# Shaping a nanobody against a sugar ABC transporter permease

The target is a Pseudonocardiaceae protein annotated as a sugar ABC transporter permease, possibly just one domain of it.

Target sequence: MNDWAHDLVRRMCDQVDETEAAAGERCPLYLHNGHWRTSARGSWTGGFWAGLLTLRALATGTGDVAPARDRLDVWADADTVLRGMIFWYGSGAERLGLIAPRSSTAKVADSLASGFDPELGAIPWGTALAADGPPVRADGAAGAVPLLDAHGHRDIARHHRDAHSRLDPDWPRGKAWLLLTDPRTDRNVSTEDSSALAIAAVALLKAGRREEGERLLRTLPEGAEYDGMTGLKVVWGDFFTFLGAAIVTGLVLPDAW

Starting nanobody: EVQLVESGGGLVKPGGSLRLSCAASGFTISSYPMAWFRQAPGKEREFVSAITRSGSTYYARSVKGRFTISRDNAKNSLYLQMNSLRAEDTAVYYCAATLIGSIVEDEDWYKYWGQGTLVTVSS

The two are predicted to dock like this:
């Protein structure tokens, strides 16, 4: 057994307990100098909080994920491709049998698919979040591709992935999203942003590059730090750190997310 | 210790121009993404414009082509040049700063806020 990974699972459970105590019924966004900034709606990151609660529940057998999952419904009708990220990472408890499936998850998948633009070869970014910019961006495939694939939209998912695989982002987290979405891109993610490295570690584990993924995961602080800043941790960094440890220990299969 | 102070608001006729300023103290403006938000009476606060650490700029669709965000690192100040003003631009305008530079239009990420300056566009 991987003692270091089991220790990391336990420490991430403790971290989730502390975060939950601080956040109450709100969505944690980031921790800075011991203080969590929280949001009623969770922004593009709310699915990672529901995912963390799911991982904690799998590891400990305790906790109620339903309220955090159900608060994501505020995003169900938003004009953004980031609904894919919100609802894929936020619906793990449904897929893993901890709570009953929600009709809003399938509705979002269908709604995203209906927005596919054949000339673009992708679902465009939308207008609800960061509307100014290109219609195809590195983080627009994350979550959307597996959510579409899991809900009967495999041709659209493949086209959407392929459109994003052609991107060449210069941001470490953008490279990490593309590696996660399509490991054939084989992007080298090197950065002081440990949250991007946490994403990359999971991408490597999911691609069957286990030794590389474990080596990278072991270099991270507990709950990866944003942009190398001591004391600044982000909710997606925590999620991918915990997920990486969960895959290594066998708590979840690599394709659970 | 961190303070953001807006100035330059006032009354202006439709089609006119106005320049807002935001003086920052207690931190270095170039180290963090900065933004302008606005809130019209009875409405939710909405994103107007942002500038990243690298100098990339972003605009709400309703202001793109009419407004220009800029900063002067030597004066540690952020600016919003507003041209071709319309009645619907009437609002209290807020300067804001964030530690996280991933989604610039979502106000939930912004930690530091000014008190606001009123812009009224009226004939």
């Amino acid at each position: 057994m991987n003692d270091w990974a089991h220790d990391l699972v336990r420490r991430m459970c403790d971290q989730v307990d502390e975060t939950e105590a601080a956040a109450g019924e709100r969505c944690p966004l980031y921790l800075h100098n011991g203080h969590w900034r929280t949001s009623a709606r969770g922004s593009w990151t709310g699915g990672f909080w529901a995912g963390l609660l799911t991982l904690r529940a799998l590891a400990t057998g305790t906790g109620d994920v339903a309220p955090a999952r159900d608060r994501l419904d505020v995003w169900a009708d938003a004009d953004t491709v980031l609904r894919g990220m919100i609802f894929w990472y936020g619906s793990g408890a449904e897929r893993l049998g901890l709570i009953a499936p929600r009709s809003s998850t399938a509705k979002v998948a269908d709604s995203l698919a209906s927005g596919f633009d054949p000339e673009l070869g992708a679902i465009p970014w939308g207008t609800a979040l960061a509307a100014d910019g290109p219609p195809v961006r590195a983080d627009g495939a994350a979550g959307a591709v597996p959510l579409l694939d899991a809900h009967g939209h495999r041709d659209i998912a493949r086209h959407h992935r392929d459109a994003h695989s052609r991107l060449d982002p210069d941001w470490p987290r953008g490279k990490a999203w593309l590696l996660l979405t399509d490991p054939r891109t084989d992007r080298n993610v090197s950065t002081e942003d440990s949250s991007a490295l946490a994403i990359a570690a999971v991408a490597l584990l999911k691609a069957g590059r286990r030794e590389e993924g474990e080596r990278l995961l072991r270099t991270l602080p507990e709950g990866a730090e944003y942009d190398g800043m001591t004391g600044l941790k982000v909710v997606w960094g925590d999620f991918f750190t915990f997920l990486g440890a969960a895959i290594v220990t066998g708590l979840v299969l690599p394709d659970a997310w | 210790e961190v303070q953001l102070v807006e100035s330059g608001g006032g009354l202006v006729k439709p089609g006119g121009s106005l320049r807002l300023s935001c003086a920052a103290s207690g931190f270095t403006i170039s180290s963090y993404p900065m933004a302008w938000f606005r809130q019209a009476p009875g409405k939710e606060r909405e994103f107007v414009s942002a500038i990243t650490r690298s100098g990339s700029t972003y605009y709400a669709r309703s202001v793109k082509g009419r407004f220009t965000i800029s900063r002067d690192n030597a004066k540690n100040s952020l600016y919003l040049q507003m041209n071709s003003l319309r009645a619907e631009d009437t609002a209290v305008y807020y300067c804001a700063a964030t530690l996280i530079g991933s989604i610039v239009e979502d106000e939930d990420w912004y930690k530091y806020w000014g008190q606001g300056t009123l812009v009224t566009v009226s004939s």

The site combines strands carrying target Tyr30, His32 and Arg37 with loops carrying Trp44, Asp132 and Tyr226. The 123-residue nanobody engages it mainly through its CDR3 loop. Numbering is sequential along each chain, without an antibody scheme.

Every structure and binding outcome here comes from computational prediction, not measurement. Each variant mutates the working design, the best nanobody so far, and is compared with it.

## 1. Asp108 to Gln

What is Asp108 to Gln likely to do to binding?

Result: Likely diminish it greatly. In CDR3, Asp108 hydrogen-bonds to target Ser39 and, through its backbone, to target Arg37. With the longer, neutral glutamine, the nanobody cannot be placed reliably, suggesting that aspartate's reach or charge matters.

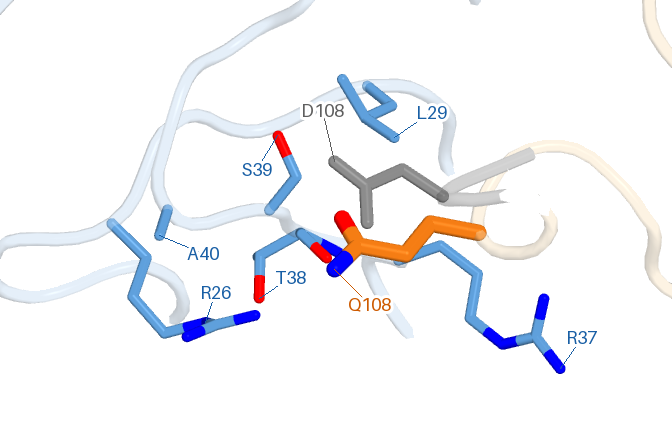
Asp108 to Gln, with the old side chain gray, the new one orange, and target residues including Arg37 and Ser39 blue. The close-ups each come from a single predicted structure, whose polar contacts are dashed; the text follows the consensus of the predictions, so the two can differ.

## 2. Leu99 to Phe

Does Leu99 to Phe help or harm binding?

Result: It harms predicted binding severely. Leu99 in CDR3 rests against target His32, while the variant finds no dependable binding position. A rigid aromatic ring may be too bulky here.

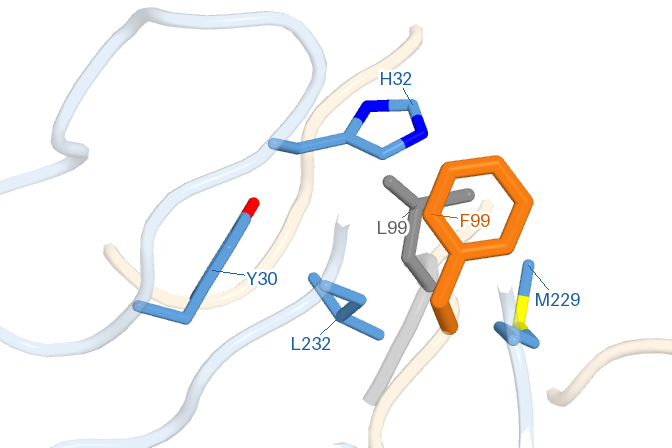
Leu99 to Phe beside target Tyr30, His32, Met229 and Leu232.

## 3. Tyr59 to Arg and Ile100 to Tyr

Claim: Tyr59 to Arg with Ile100 to Tyr makes a better binder. Agree or disagree?

Result: Disagree; it is predicted to bind far worse. The backbone of Tyr59 in CDR2 hydrogen-bonds to target Asp132, and Ile100 in CDR3 nestles among target Tyr30, Tyr226 and Leu232. The variant's placement is uncertain, and neither mutation can be blamed separately.

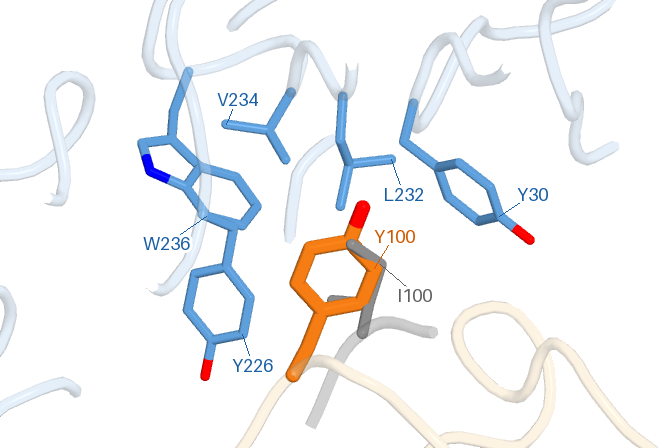
Ile100 to Tyr among target Tyr30, Tyr226 and Leu232.

## 4. Ile100 to Val

What does Ile100 to Val do to the interaction?

Result: It tightens the modelled interaction. Valine keeps isoleucine's contacts with target Tyr30 and Tyr226 and exchanges Leu232 for Val234. One carbon smaller, it may sit more comfortably in this hydrophobic patch. Val100 joins the working design.

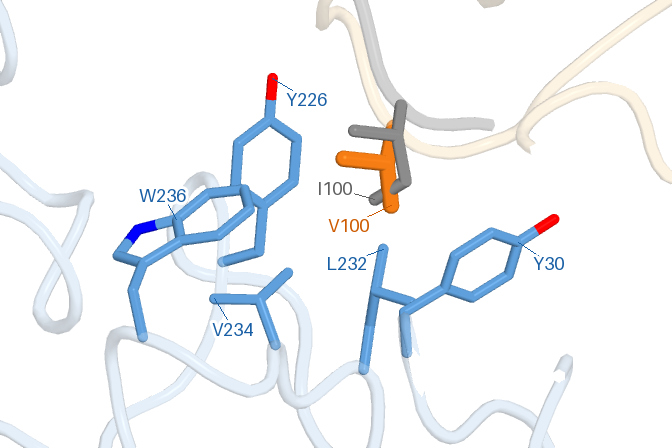
Ile100 to Val among target Tyr30, Tyr226, Leu232 and Val234.

## 5. Arg53 to His and Ile103 to Leu

Is the variant with Arg53 to His and Ile103 to Leu worse at binding?

Result: Yes, it is predicted to be much worse. Arg53 in CDR2 forms a salt bridge with target Asp227, whereas the shorter, mostly neutral histidine has no lasting partner. In CDR3, Leu103 keeps target Trp44 and Leu129 but loses Ala130, and binder Val100 loses target Val234. The broken salt bridge is a plausible cause, though it is not tested alone.

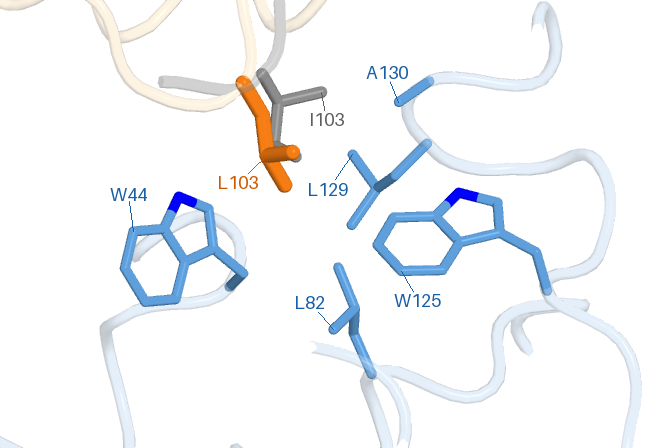
Ile103 to Leu near target Trp44, Leu129 and Ala130.

## 6. Lys111 to Val

How is Lys111 to Val likely to affect binding?

Result: It likely diminishes it. Lys111 in CDR3 hydrogen-bonds to target His32. Valine instead lies against target Tyr30 and His32, while binder Leu99 loses its contact with that tyrosine. The short, branched side chain may disturb neighbouring packing.

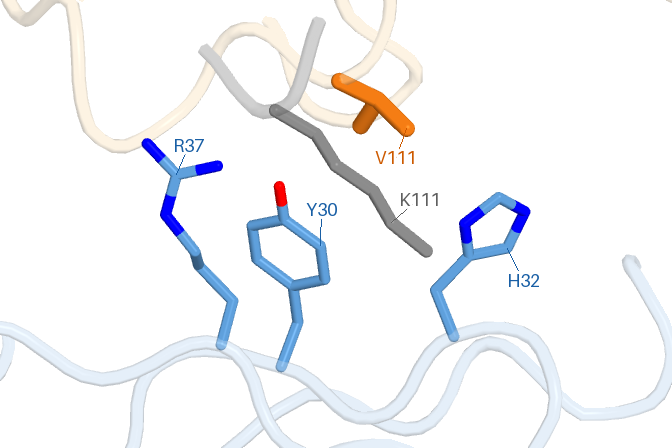
Lys111 to Val beside target Tyr30, His32 and Arg37.

## 7. Val100 to Ile and Tyr110 to Arg

Do Val100 to Ile and Tyr110 to Arg together help or harm?

Result: They harm predicted binding greatly. Val100 touches target Tyr30, Tyr226 and Val234, and the backbone of CDR3's Tyr110 hydrogen-bonds to target Arg37. The variant yields no trustworthy arrangement. Because Ile100 merely restores the starting residue, suspicion falls on Arg110, whose positive charge may be unwelcome near target Arg37.

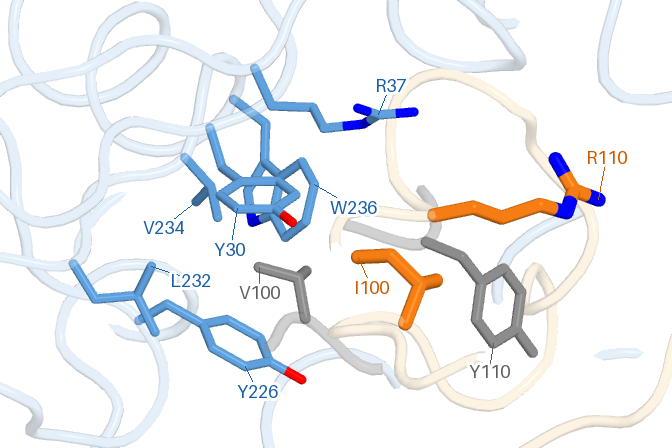
Val100 to Ile and Tyr110 to Arg, overlaid on the working design's pose, with target Tyr30, Arg37 and Tyr226.

## 8. Leu99 to Pro and Ile103 to Ala

Claim: Leu99 to Pro with Ile103 to Ala makes a better binder. Agree or disagree?

Result: Agree, it is predicted to bind better. Proline preserves leucine's contacts with target Tyr30, His32 and Leu232. Ile103 lies against target Trp44, Leu129 and Ala130, whereas alanine only grazes Ser43 and Trp44. These contacts do not explain the gain, though proline may stiffen the loop in a useful shape. Both mutations carry forward.

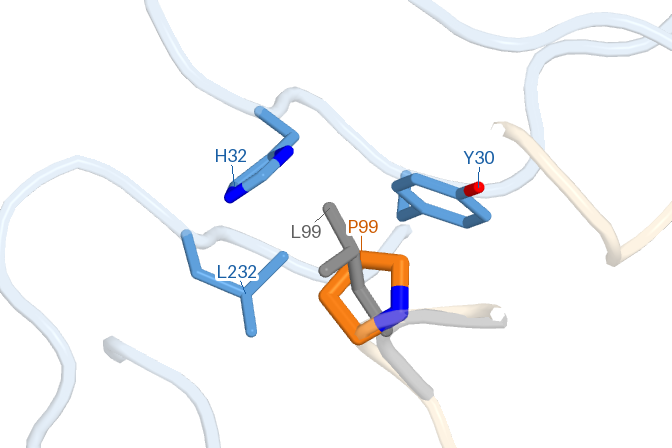
Leu99 to Pro against target Tyr30, His32 and Leu232.

## 9. Ser54 to Asp and Ser102 to Asp

What do Ser54 to Asp and Ser102 to Asp do to the interaction?

Result: Nothing notable; the predicted interaction holds. Neither residue at CDR2 position 54 engages the target consistently. In CDR3, Asp102 loses serine's hydrogen bond to target Trp44 but still touches it, adding contact with Trp236, a salt bridge to Arg173 and a hydrogen bond to Tyr226. The cost of stripping water from a charge may offset these additions. Both serines stay.

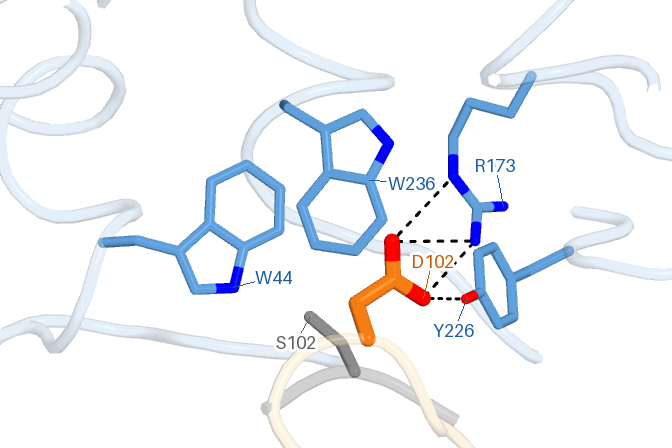
Ser102 to Asp among target Trp44, Arg173, Tyr226 and Trp236.

## 10. Gly101 to Ala and Val104 to Tyr

Is the variant with Gly101 to Ala and Val104 to Tyr worse at binding?

Result: No, it is predicted to be better. Val104 makes no persistent contact, but tyrosine reaches target Trp44, Trp125 and Ala130 and hydrogen-bonds to Asp139. Ala101, like glycine, only brushes the target. Binder Ser102 now bonds to target Trp44 through its backbone and gains a hydrogen bond to target Arg173. Both CDR3 mutations enter the working design, their contributions unseparated in this variant.

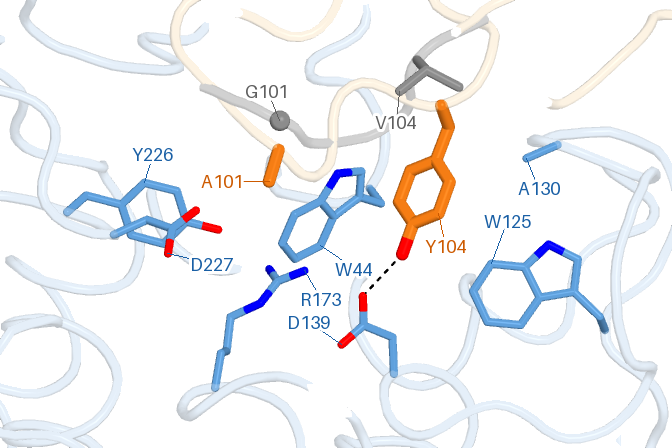
Val104 to Tyr and Gly101 to Ala with target Trp44, Trp125, Asp139 and Tyr226.

## 11. Tyr104 to Leu

What is Tyr104 to Leu likely to do to binding?

Result: Likely diminish it. Leucine retains none of tyrosine's contacts, and binder Ser102 loses its bond to target Arg173. Its packing and backbone bond with target Trp44 also give way to a side-chain bond. Since neither valine nor leucine engages here, the pocket appears to suit a long aromatic side chain with a polar tip.

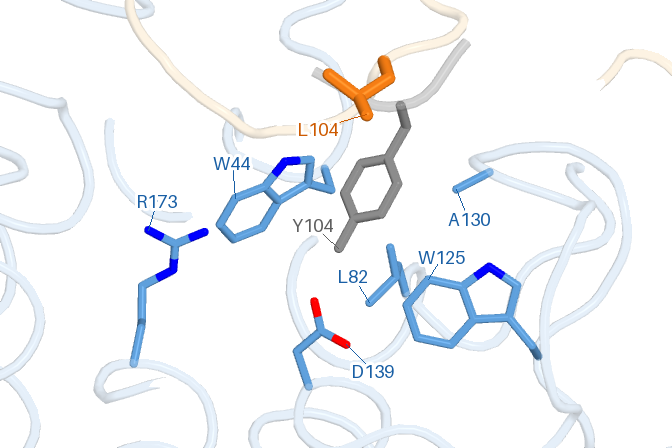
Tyr104 to Leu near target Trp44, Trp125, Ala130 and Asp139.

## 12. Met34 to Ser and Lys111 to Leu

Do Met34 to Ser and Lys111 to Leu help or harm?

Result: Neither, really, in the prediction. Position 34 in CDR1 has no stable target contact with either residue. Leu111 replaces lysine's hydrogen bonds to target His32 with packing against it, perhaps an even trade. The working design is unchanged.

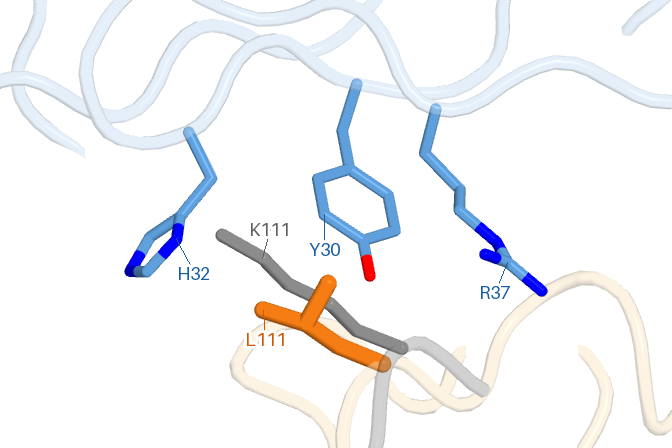
Lys111 to Leu beside target Tyr30, His32 and Arg37.

## 13. Thr98 to Val and Val100 to Ile

Claim: Thr98 to Val with Val100 to Ile makes a better binder. Agree or disagree?

Result: Disagree; it is expected to bind worse. In CDR3, Val98 presses against target Tyr30, which threonine only skims. Ile100 keeps target Tyr30 and Leu232 but loses Tyr226. This fits the earlier preference for valine at 100, although Val98 may contribute.

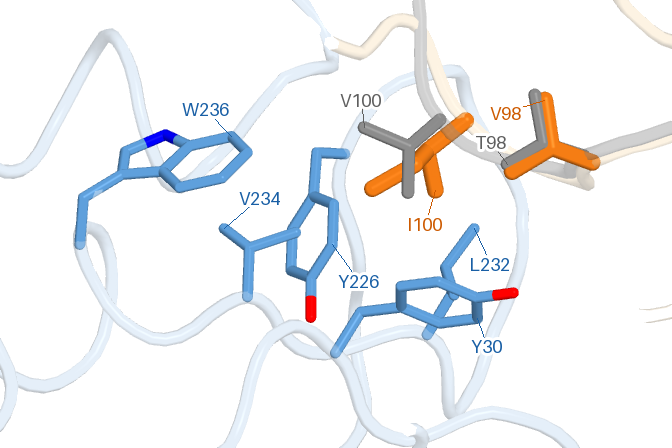
Val100 to Ile and Thr98 to Val with target Tyr30, Tyr226 and Leu232.

## 14. Tyr58 to Phe and Tyr110 to Thr

What do Tyr58 to Phe and Tyr110 to Thr do to the interaction?

Result: They loosen the modelled interaction sharply. Phe58 in CDR2 still leans on target Asp132, and Thr110 keeps the backbone bond to target Arg37. Elsewhere, binder Ser102 loses target Arg173, and binder Tyr104 loses target Ala130. The mutated residues' own contacts do not explain the drop, so a shift in CDR3's shape is possible.

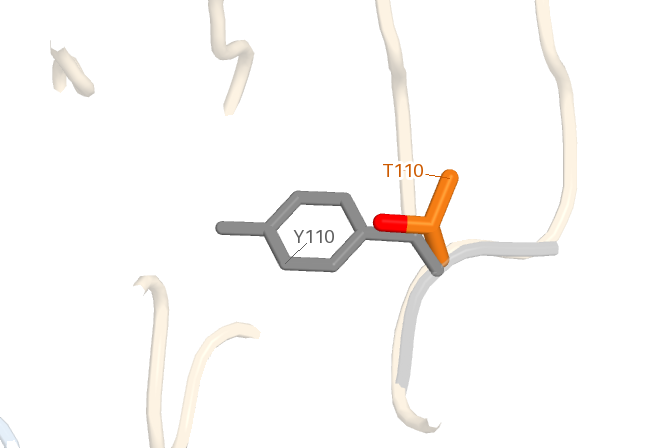
Tyr110 to Thr, with no target residue near enough to be drawn.

## 15. Lys111 to Leu

Is the variant with Lys111 to Leu alone worse at binding?

Result: No, it is predicted to be about equivalent. Packing again replaces the hydrogen bonds to target His32. Binder Ser102 loses bonds to target Trp44 and Arg173, and binder Glu105 loses packing with target Ala130, without evident net cost. Leucine may fit better than valine because it branches farther from the backbone. Lys111 stays.

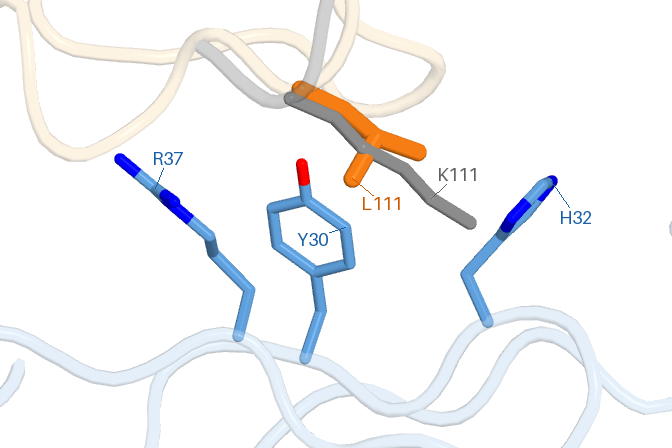
Lys111 to Leu with target Tyr30, His32 and Arg37.

## What this target wants

The best design is variant 10, which carries Leu99 to Pro, Ile100 to Val, Gly101 to Ala, Ile103 to Ala and Val104 to Tyr. It is predicted to bind far better than the start, with a confidently modelled interface.

Final sequence: EVQLVESGGGLVKPGGSLRLSCAASGFTISSYPMAWFRQAPGKEREFVSAITRSGSTYYARSVKGRFTISRDNAKNSLYLQMNSLRAEDTAVYYCAATPVASAYEDEDWYKYWGQGTLVTVSS

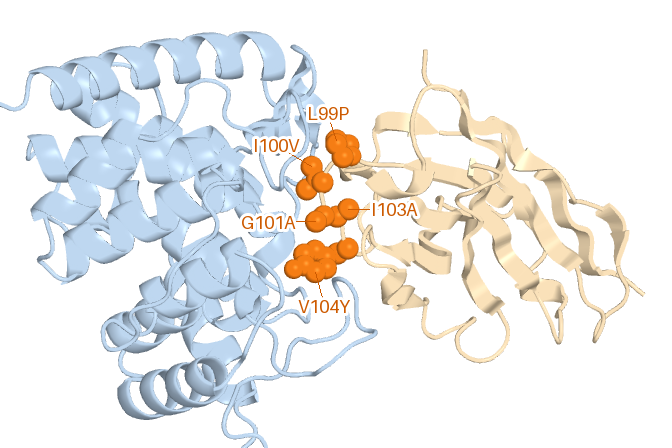
The whole final complex, with the target pale blue, the binder pale orange, and side chains that differ from the start as orange spheres.

The predictions favor an interface carried by CDR3. Compact, nonpolar Pro99 and Val100 suit the patch around target Tyr30 and Leu232, while Tyr104 offers a ring to target Trp44 and Trp125 and a hydroxyl to Asp139. Alanine is accommodated at binder positions 101 and 103, though neither is tested alone. Serine suffices at 102, and lysine or leucine serves at 111.

The predictions also favor keeping the short, acidic Asp108 and, on evidence from paired mutations, Tyr110 and the positive Arg53. Binder Trp109, never varied, packs broadly around target Tyr30, Trp44 and Trp236, while binder Tyr58, Tyr59 and Lys64 hold target Asp132.

The changes to avoid, by these predictions, are extra bulk at binder positions 99 and 100, leucine or valine at 104, glutamine at 108 and valine at 111. An added contact, even a salt bridge, does not by itself mean tighter predicted binding.